Researcher: The target is the small subunit of acetolactate synthase from Bacillota, possibly just one domain of it: MEKGRSLFRELLLVKVACDKTNRAAIREIVDIYRGKIISLSKTCMIVELTGASEKIDGFLDMLSCYDVLEVCRTGVTGISRDANTEVEDEE

The starting binder is a nanobody, numbered sequentially along its chain: QVQLQESGGGLVQPGGSLRLSCAASGFTFSILFERWYRQAPGEEREFVAFINSRSGKTNYADSVKGRFTISRDNGKNTLYLQMNSLKPEDTAVYFCVANAQYSPSSWGQGTQVTVSS

Co-folded model of the target and the binder:
Amino acid sequence: MEKGRSLFRELLLVKVACDKTNRAAIREIVDIYRGKIISLSKTCMIVELTGASEKIDGFLDMLSCYDVLEVCRTGVTGISRDANTEVEDEE
Amino acid sequence: QVQLQESGGGLVQPGGSLRLSCAASGFTFSILFERWYRQAPGEEREFVAFINSRSGKTNYADSVKGRFTISRDNGKNTLYLQMNSLKPEDTAVYFCVANAQYSPSSWGQGTQVTVSS
């Protein structure tokens, strides 16, 4: 696959324990990474995140001090991009 | 399901060093990241250190930065915690924790570290 001419993406699902003392802090990290909270309870949050492997790694690194209960990441999928792109790539 | 076994705990004087090991086995899917936690009697468990298995990037609790080093030997599937300049407040049971694909987090049974004069 041609270097610099392909887009690579992964999907991450992560379940993290939360309570009223840390929920807002975790939500802020999710928002910064443009993830989605796809499930929320009083005791945990499930986040969906897509992006390049480096973005996924950065997000998981930001959750290092929180209680991650379960994690699944798909690994990369890739597709070549067109030579004349109208919109800048989203990270 | 990931099986984790800690070792290397013991009694040490203040200022001393210990190296904890955590052997991982029984997993079908890759381990994505690993952590050390600790728990003193009557207290909540406390985050100590983190390593991302893919990138190798590490993070530490402020209370241990500069004194503790987390590392991993991929060939042996073993996680390490090098603890230097130990203080009485480091006394706790130390747990390794692994997050493997498609599985809840797995915890070891713990190893006791006691720092006393």
């Amino acid at each position: 696959m041609e270097k610099g001419r392909s887009l690579f993406r992964e999907l991450l699902l992560v379940k993290v324990a939360c309570d009223k003392t840390n929920r807002a802090a975790i939500r802020e990290i999710v928002d910064i990474y443009r993830g989605k909270i796809i499930s929320l309870s009083k005791t945990c949050m499930i986040v969906e995140l897509t992006g390049a492997s480096e973005k996924i790694d950065g997000f998981l690194d930001m959750l290092s001090c929180y209680d991650v209960l379960e994690v699944c990441r798909t690994g990369v999928t890739g597709i070549s991009r067109d030579a004349n792109t109208e919109v800048e790539d989203e990270e | 399901q990931v099986q984790l076994q800690e070792s290397g705990g013991g009694l040490v004087q203040p200022g001393g060093s210990l190296r904890l090991s955590c052997a991982a086995s029984g997993f079908t899917f890759s381990i994505l990241f690993e952590r050390w936690y600790r728990q003193a009697p009557g207290e909540e468990r406390e985050f100590v250190a983190f390593i991302n298995s893919r990138s190798g990037k590490t993070n530490y609790a402020d209370s241990v930065k500069g004194r503790f080093t987390i590392s991993r030997d991929n060939g042996k599937n073993t996680l390490y915690l090098q603890m230097n300049s130990l203080k009485p407040e480091d006394t706790a049971v130390y747990f390794c924790v692994a997050n493997a694909q498609y599985s809840p987090s797995s915890w070891g049974q713990g190893t006791q570290v006691t720092v006393s004069s």

Where does it sit?

Modeller: It covers a helical stretch of the target bearing Asp57, Leu60, Asp61 and Ser64, a loop from Cys65 to Val68, and a strand from Leu69 to Arg73. All the structures and effects we discuss are computed by prediction, not measured. Each mutant is compared with the parent sequence, meaning the best design so far.

Researcher: Take Ser105Thr, in CDR3. The serine's backbone hydrogen-bonds to that of target Leu69.

Modeller: Predicted binding is essentially unchanged. Threonine keeps that bond, rests against Leu69 and adds hydrogen bonding to the target backbone, while binder Asn99 loses its bond to target Val68. The gains and losses may offset each other, and serine stays.

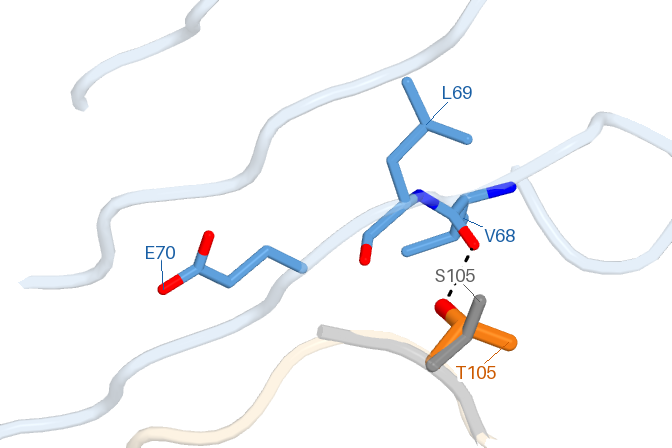
Ser105Thr beside target Val68, Leu69 and Glu70, with the old side chain gray, the new one orange and target residues blue. Each close-up shows one of several predicted models, with close polar atoms joined by dashes; a bond that most other predictions lack is treated as absent in the text.

Researcher: What about Arg35Val, in CDR1? The arginine hydrogen-bonds to the backbone of target Tyr66 and Val68 and lies against Val68.

Modeller: The modelled interface deteriorates sharply, and the nanobody can no longer be placed reliably. Valine is short and has no side-chain hydrogen-bond donor, so it presumably leaves the loop's carbonyls without a partner.

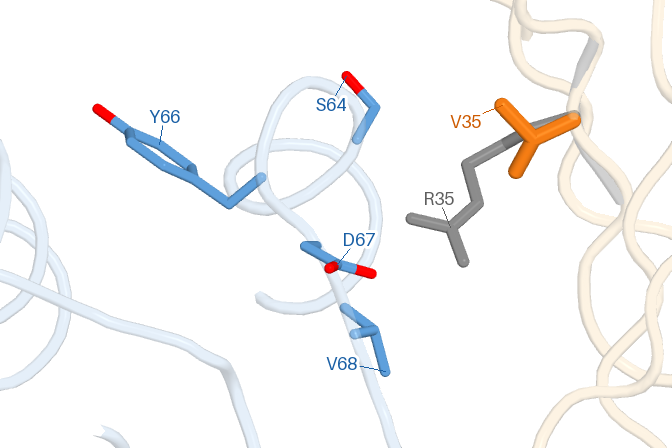
Arg35Val laid onto the parent's pose, near target Ser64, Tyr66, Asp67 and Val68.

Researcher: In CDR2, Asn52 hydrogen-bonds to target Asp57 and Asp61. How does Asn52Leu fare?

Modeller: It makes little difference to predicted binding, so the parent stands. Leucine nestles against target Asp57 and Leu60, while binder Lys57 gains a salt bridge and Asn59 a hydrogen bond to target Asp61. These neighbours may make up for the lost polar contacts.

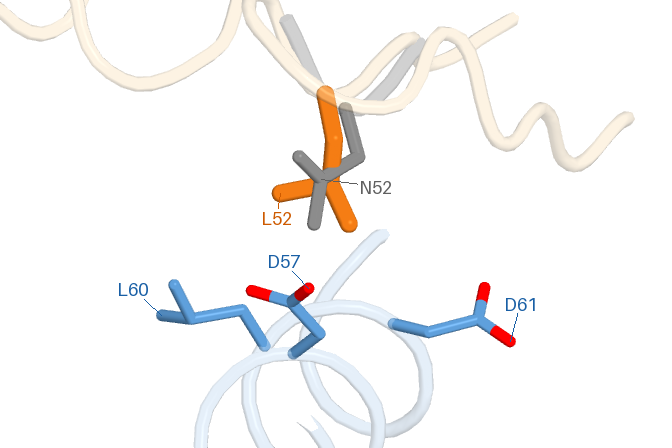
Asn52Leu with target Asp57, Leu60 and Asp61.

Researcher: And Phe50Arg, also in CDR2? The ring lies against target Asp61 and Ser64.

Modeller: This mutant is predicted to bind far more weakly, with no trustworthy arrangement of the complex. Although an aspartate is nearby, the position probably needs a flat, nonpolar surface against the helix, which a flexible, charged side chain supplies poorly.

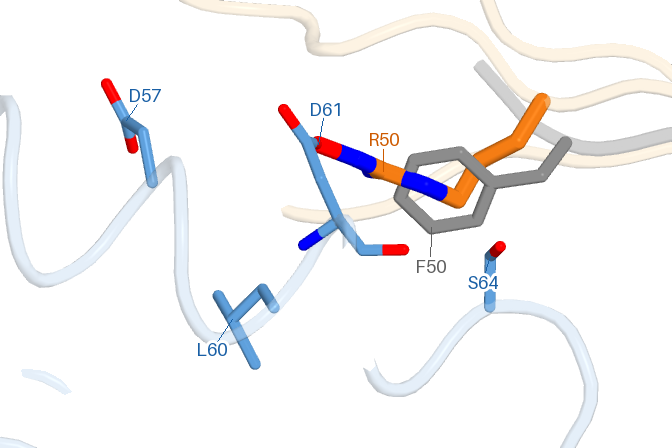
Phe50Arg near target Asp57, Leu60, Asp61 and Ser64.

Researcher: What does Ser105Met do at the binder's backbone pairing with target Leu69?

Modeller: Predicted binding stays about level. Methionine keeps the pairing and spreads over target Asp67, Val68 and Leu69, and binder Arg35 and Tyr37 gain hydrogen bonds. The extra contacts bring no clear benefit, which suggests the backbone does the work here. Serine remains.

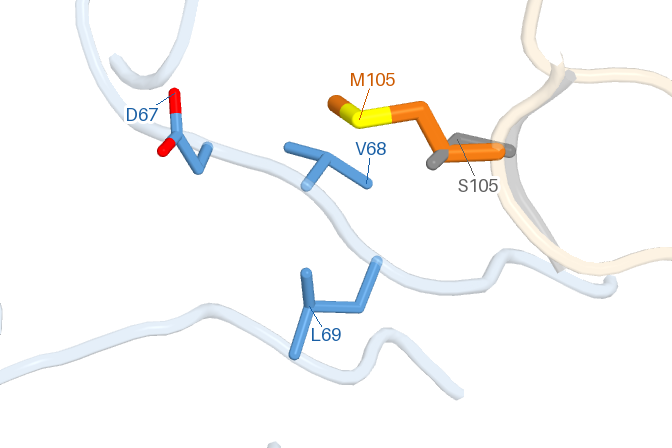
Ser105Met alongside target Asp67, Val68 and Leu69.

Researcher: Consider Ser55Asp, in CDR2. The serine only grazes target Asp57 and Asp61.

Modeller: The modelled interface improves, and this becomes the parent sequence. The contacts don't readily explain it, since the new aspartate sits near the like-charged target Asp57. Around target Asp61, binder Asn59 gains a hydrogen bond while Asn52 and Lys57 lose their contacts, so the effect may be indirect.

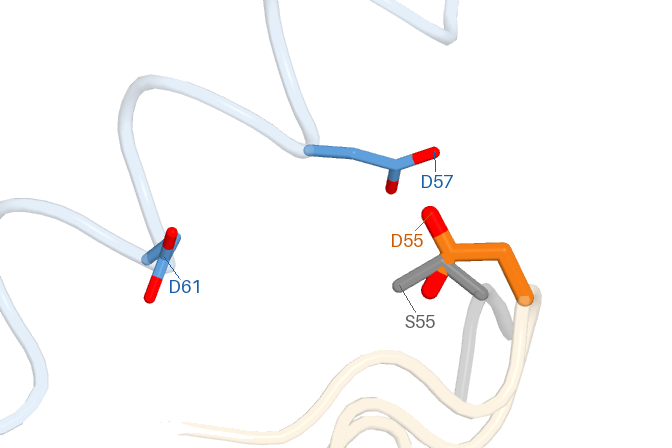
Ser55Asp near target Asp57 and Asp61.

Researcher: Phe33, in CDR1, sits against target Leu60, Val68 and Val71. What happens with Phe33Leu?

Modeller: It is predicted to diminish binding greatly, leaving the binder's position uncertain. Those target residues form a hydrophobic patch joining helix, loop and strand. Leucine is also hydrophobic, but probably lacks the breadth to span it.

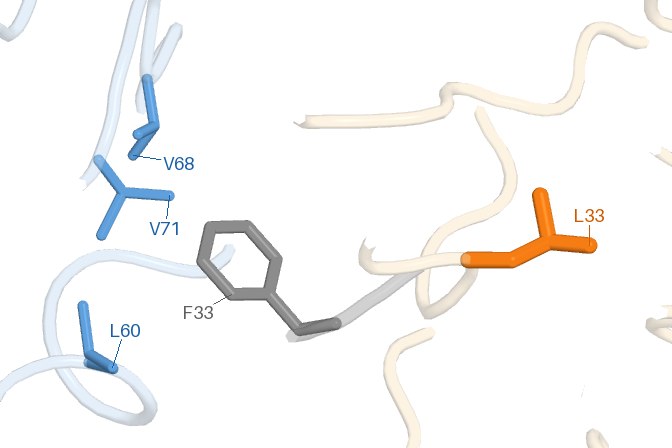
Phe33Leu laid onto the parent's pose, facing target Leu60, Val68 and Val71.

Researcher: How about Asn99Thr, in CDR3? The asparagine hydrogen-bonds to the backbone of target Val68.

Modeller: Predicted binding is much reduced. Threonine touches target Val71 instead, and binder Asn59 loses its bond to target Asp61. Binder Ser105 picks up a bond to the Val68 backbone, apparently a poor substitute. A shorter, branched side chain probably cannot reach where the amide does.

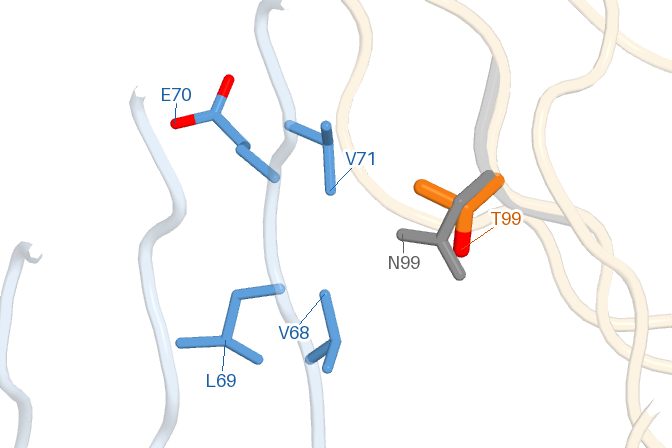
Asn99Thr beside target Val68, Leu69, Glu70 and Val71.

Researcher: Also in CDR3, Tyr102 pairs its backbone with target Val71 and leans on Cys72. What does Tyr102Ser give?

Modeller: The mutant is predicted to bind more tightly and takes over as parent. Serine keeps the backbone bond and gives up the Cys72 contact. The ring is evidently dispensable, and a smaller residue may let CDR3 settle more easily along the target strand.

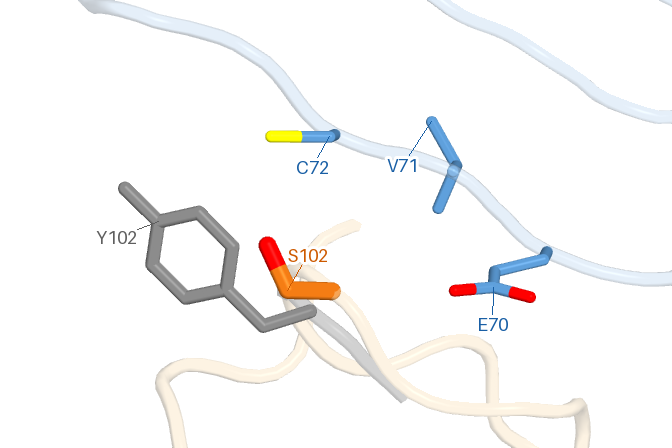
Tyr102Ser with target Glu70, Val71 and Cys72.

Researcher: Take Asn52Leu + Ser105Ala. In this parent, Asn52 hydrogen-bonds to target Asp57, and Ser105 pairs with the backbone of target Leu69.

Modeller: Predicted binding hardly moves, and neither mutation is kept. Leucine rests on target Asp57, and alanine preserves the backbone pairing. Binder Arg54 gains a salt bridge to target Glu54, while binder Leu32 loses touch with target Arg73. Both positions seem tolerant.

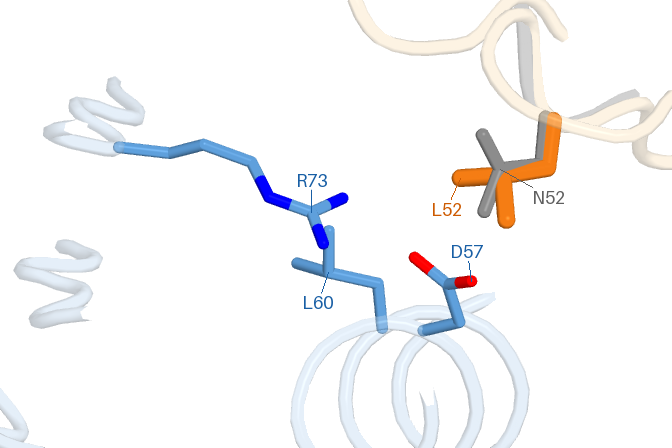
Asn52Leu, from the double mutant, with target Asp57, Leu60 and Arg73.

Researcher: What about Phe33Leu now that the parent carries Ser102? The ring still covers target Leu60, Val68 and Val71.

Modeller: The modelled interface again deteriorates severely, with no dependable placement. The gain in CDR3 does not appear to relieve the need for a broad side chain on this patch.

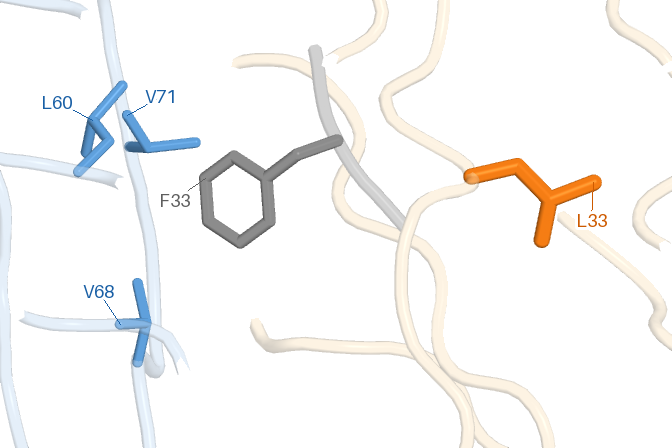
Phe33Leu laid onto the current parent's pose, by target Leu60, Val68 and Val71.

Researcher: And Phe33Lys + Asn52Ser? That replaces the ring on the same patch and the amide bonded to target Asp57.

Modeller: Predicted binding is greatly reduced, and no convincing complex emerges. Burying a charge among hydrophobic residues is costly, and position 33 is already sensitive, so lysine is the likelier cause. Neither mutation is tested alone, however.

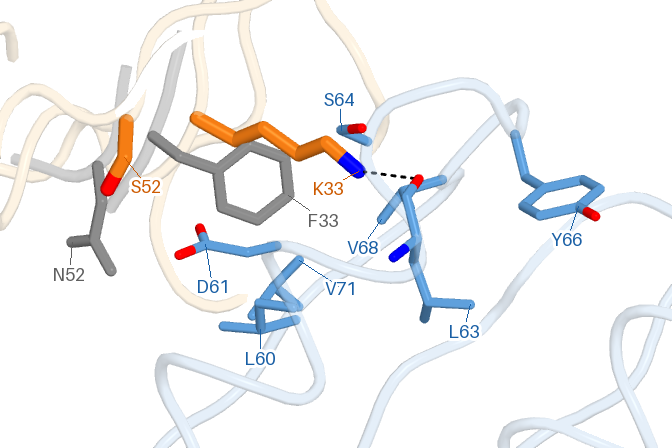
Phe33Lys + Asn52Ser with target Leu60, Asp61, Leu63, Ser64, Tyr66, Val68 and Val71.

Researcher: How does Arg35Phe fare, where arginine bonds to the backbone of target Tyr66 and Val68?

Modeller: It is predicted to bind much more weakly, and the docking becomes unreliable. Phenylalanine offers bulk that valine lacks but no donor for the carbonyls, so filling the space seems insufficient.

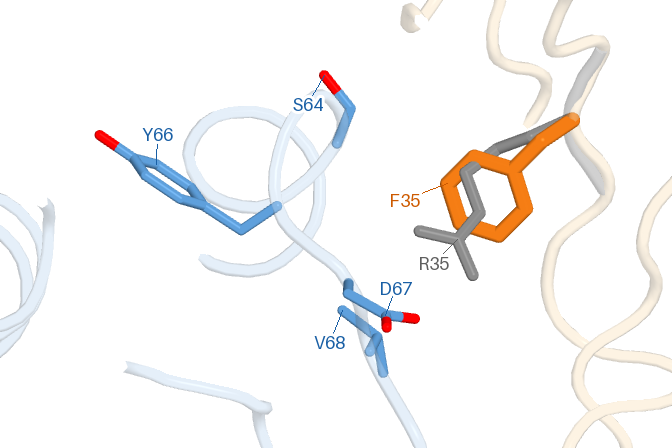
Arg35Phe laid onto the parent's pose, near target Ser64, Tyr66, Asp67 and Val68.

Researcher: Consider Asn52Leu + Gln101Asn. Asn52 bonds to target Asp57, while Gln101, in CDR3, touches target Cys72 and Arg73 and hydrogen-bonds to the Arg73 backbone.

Modeller: Together they are predicted to boost binding, and both enter the parent sequence. Asn101 keeps the Arg73 contacts but leaves Cys72, and Leu52 lies against target Asp57. Binder Phe50 now reaches target Leu60, and binder Lys57 forms a salt bridge with target Asp61, suggesting a closer fit on the helix. Asn52Leu is neutral in earlier backgrounds, but without Gln101Asn alone, the credit belongs to the pair.

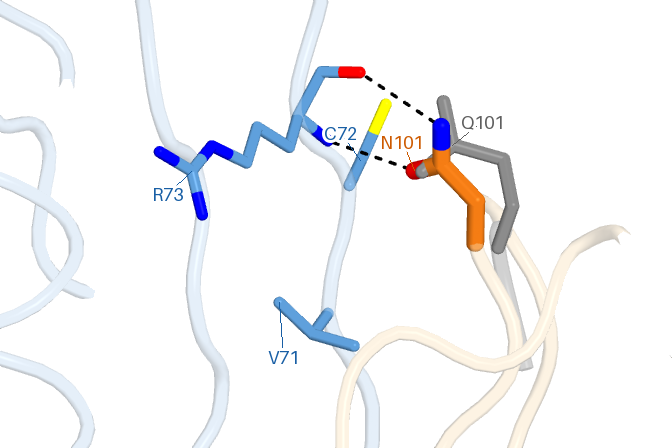
Gln101Asn, from the double mutant, beside target Val71, Cys72 and Arg73.

Researcher: What does Ser105Ala do by itself? The serine still pairs with the backbone of target Leu69.

Modeller: Predicted binding is effectively unchanged, so serine stays. Alanine makes the same bond, as do threonine and methionine, which fits a contact that needs no particular side chain.

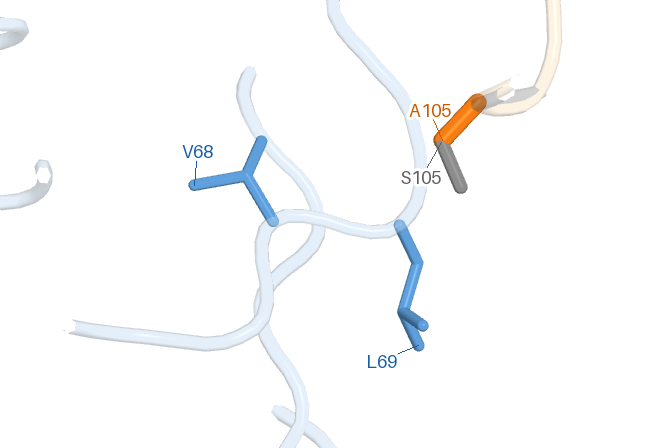
Ser105Ala next to target Val68 and Leu69.

Researcher: And Asn99Val, replacing the binder's amide that bonds to the backbone of target Val68?

Modeller: The modelled interface deteriorates markedly. Like threonine, valine touches target Val71 and loses the bond. Binder Ser105 gains bonds to the target backbone, but binder Phe50 parts from target Leu60 and Asn59 from target Asp61. Both branched replacements suggest that asparagine's shape and polarity help seat the binder.

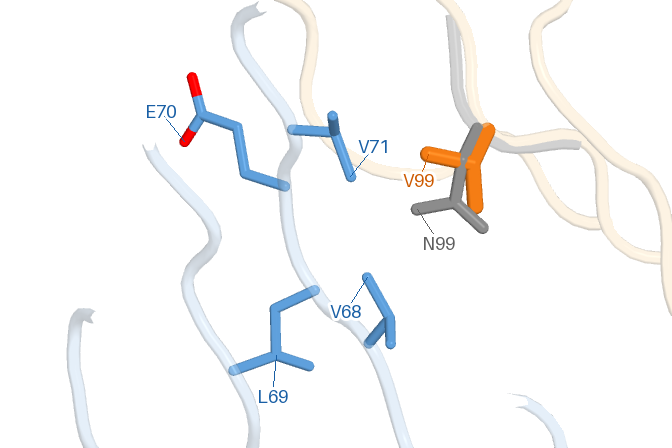
Asn99Val with target Val68, Leu69, Glu70 and Val71.

Researcher: What about Arg35Tyr, at the binder's contact with the backbone of target Tyr66 and Val68?

Modeller: It is predicted to diminish binding heavily, with no credible placement, and arginine stays. Tyrosine can donate a hydrogen bond, but a hydroxyl on a rigid ring probably cannot reproduce arginine's flexible reach and charged, branching donor group.

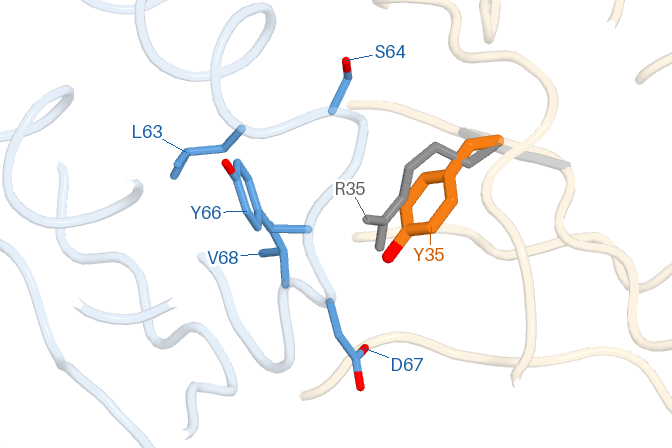
Arg35Tyr laid onto the parent's pose, near target Leu63, Ser64, Tyr66, Asp67 and Val68.

Researcher: Which design is best overall?

Modeller: The one carrying Asn52Leu + Ser55Asp + Gln101Asn + Tyr102Ser: QVQLQESGGGLVQPGGSLRLSCAASGFTFSILFERWYRQAPGEEREFVAFILSRDGKTNYADSVKGRFTISRDNGKNTLYLQMNSLKPEDTAVYFCVANANSSPSSWGQGTQVTVSS

Its predicted binding is greatly improved over the start, though confidence in the modelled interface is only moderate.

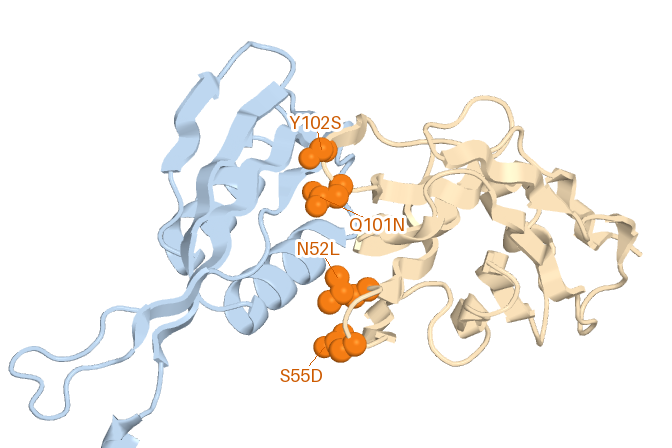
The final complex, with the target pale blue, the binder pale orange and the side chains that differ from the start as orange spheres.

Researcher: So what does this target want from a binder?

Modeller: The predictions favor keeping a core of four binder residues. Phe33 spans the hydrophobic patch of target Leu60, Val68 and Val71, and Phe50 lies on the target helix. Arg35 and Asn99 supply hydrogen bonds to the target loop's backbone at Tyr66 and Val68.

Along the target strand, they favor backbone pairing from binder positions 102 and 105, with serine preferred to tyrosine at 102 and a fairly free choice at 105. They also favor binder Asp55, for unclear reasons, and Leu52 together with Asn101.

The changes to avoid, on these predictions, are shrinking Phe33, putting a positive charge in place of either core phenylalanine, swapping Arg35 for valine or an aromatic residue, and replacing Asn99 with a short, branched side chain.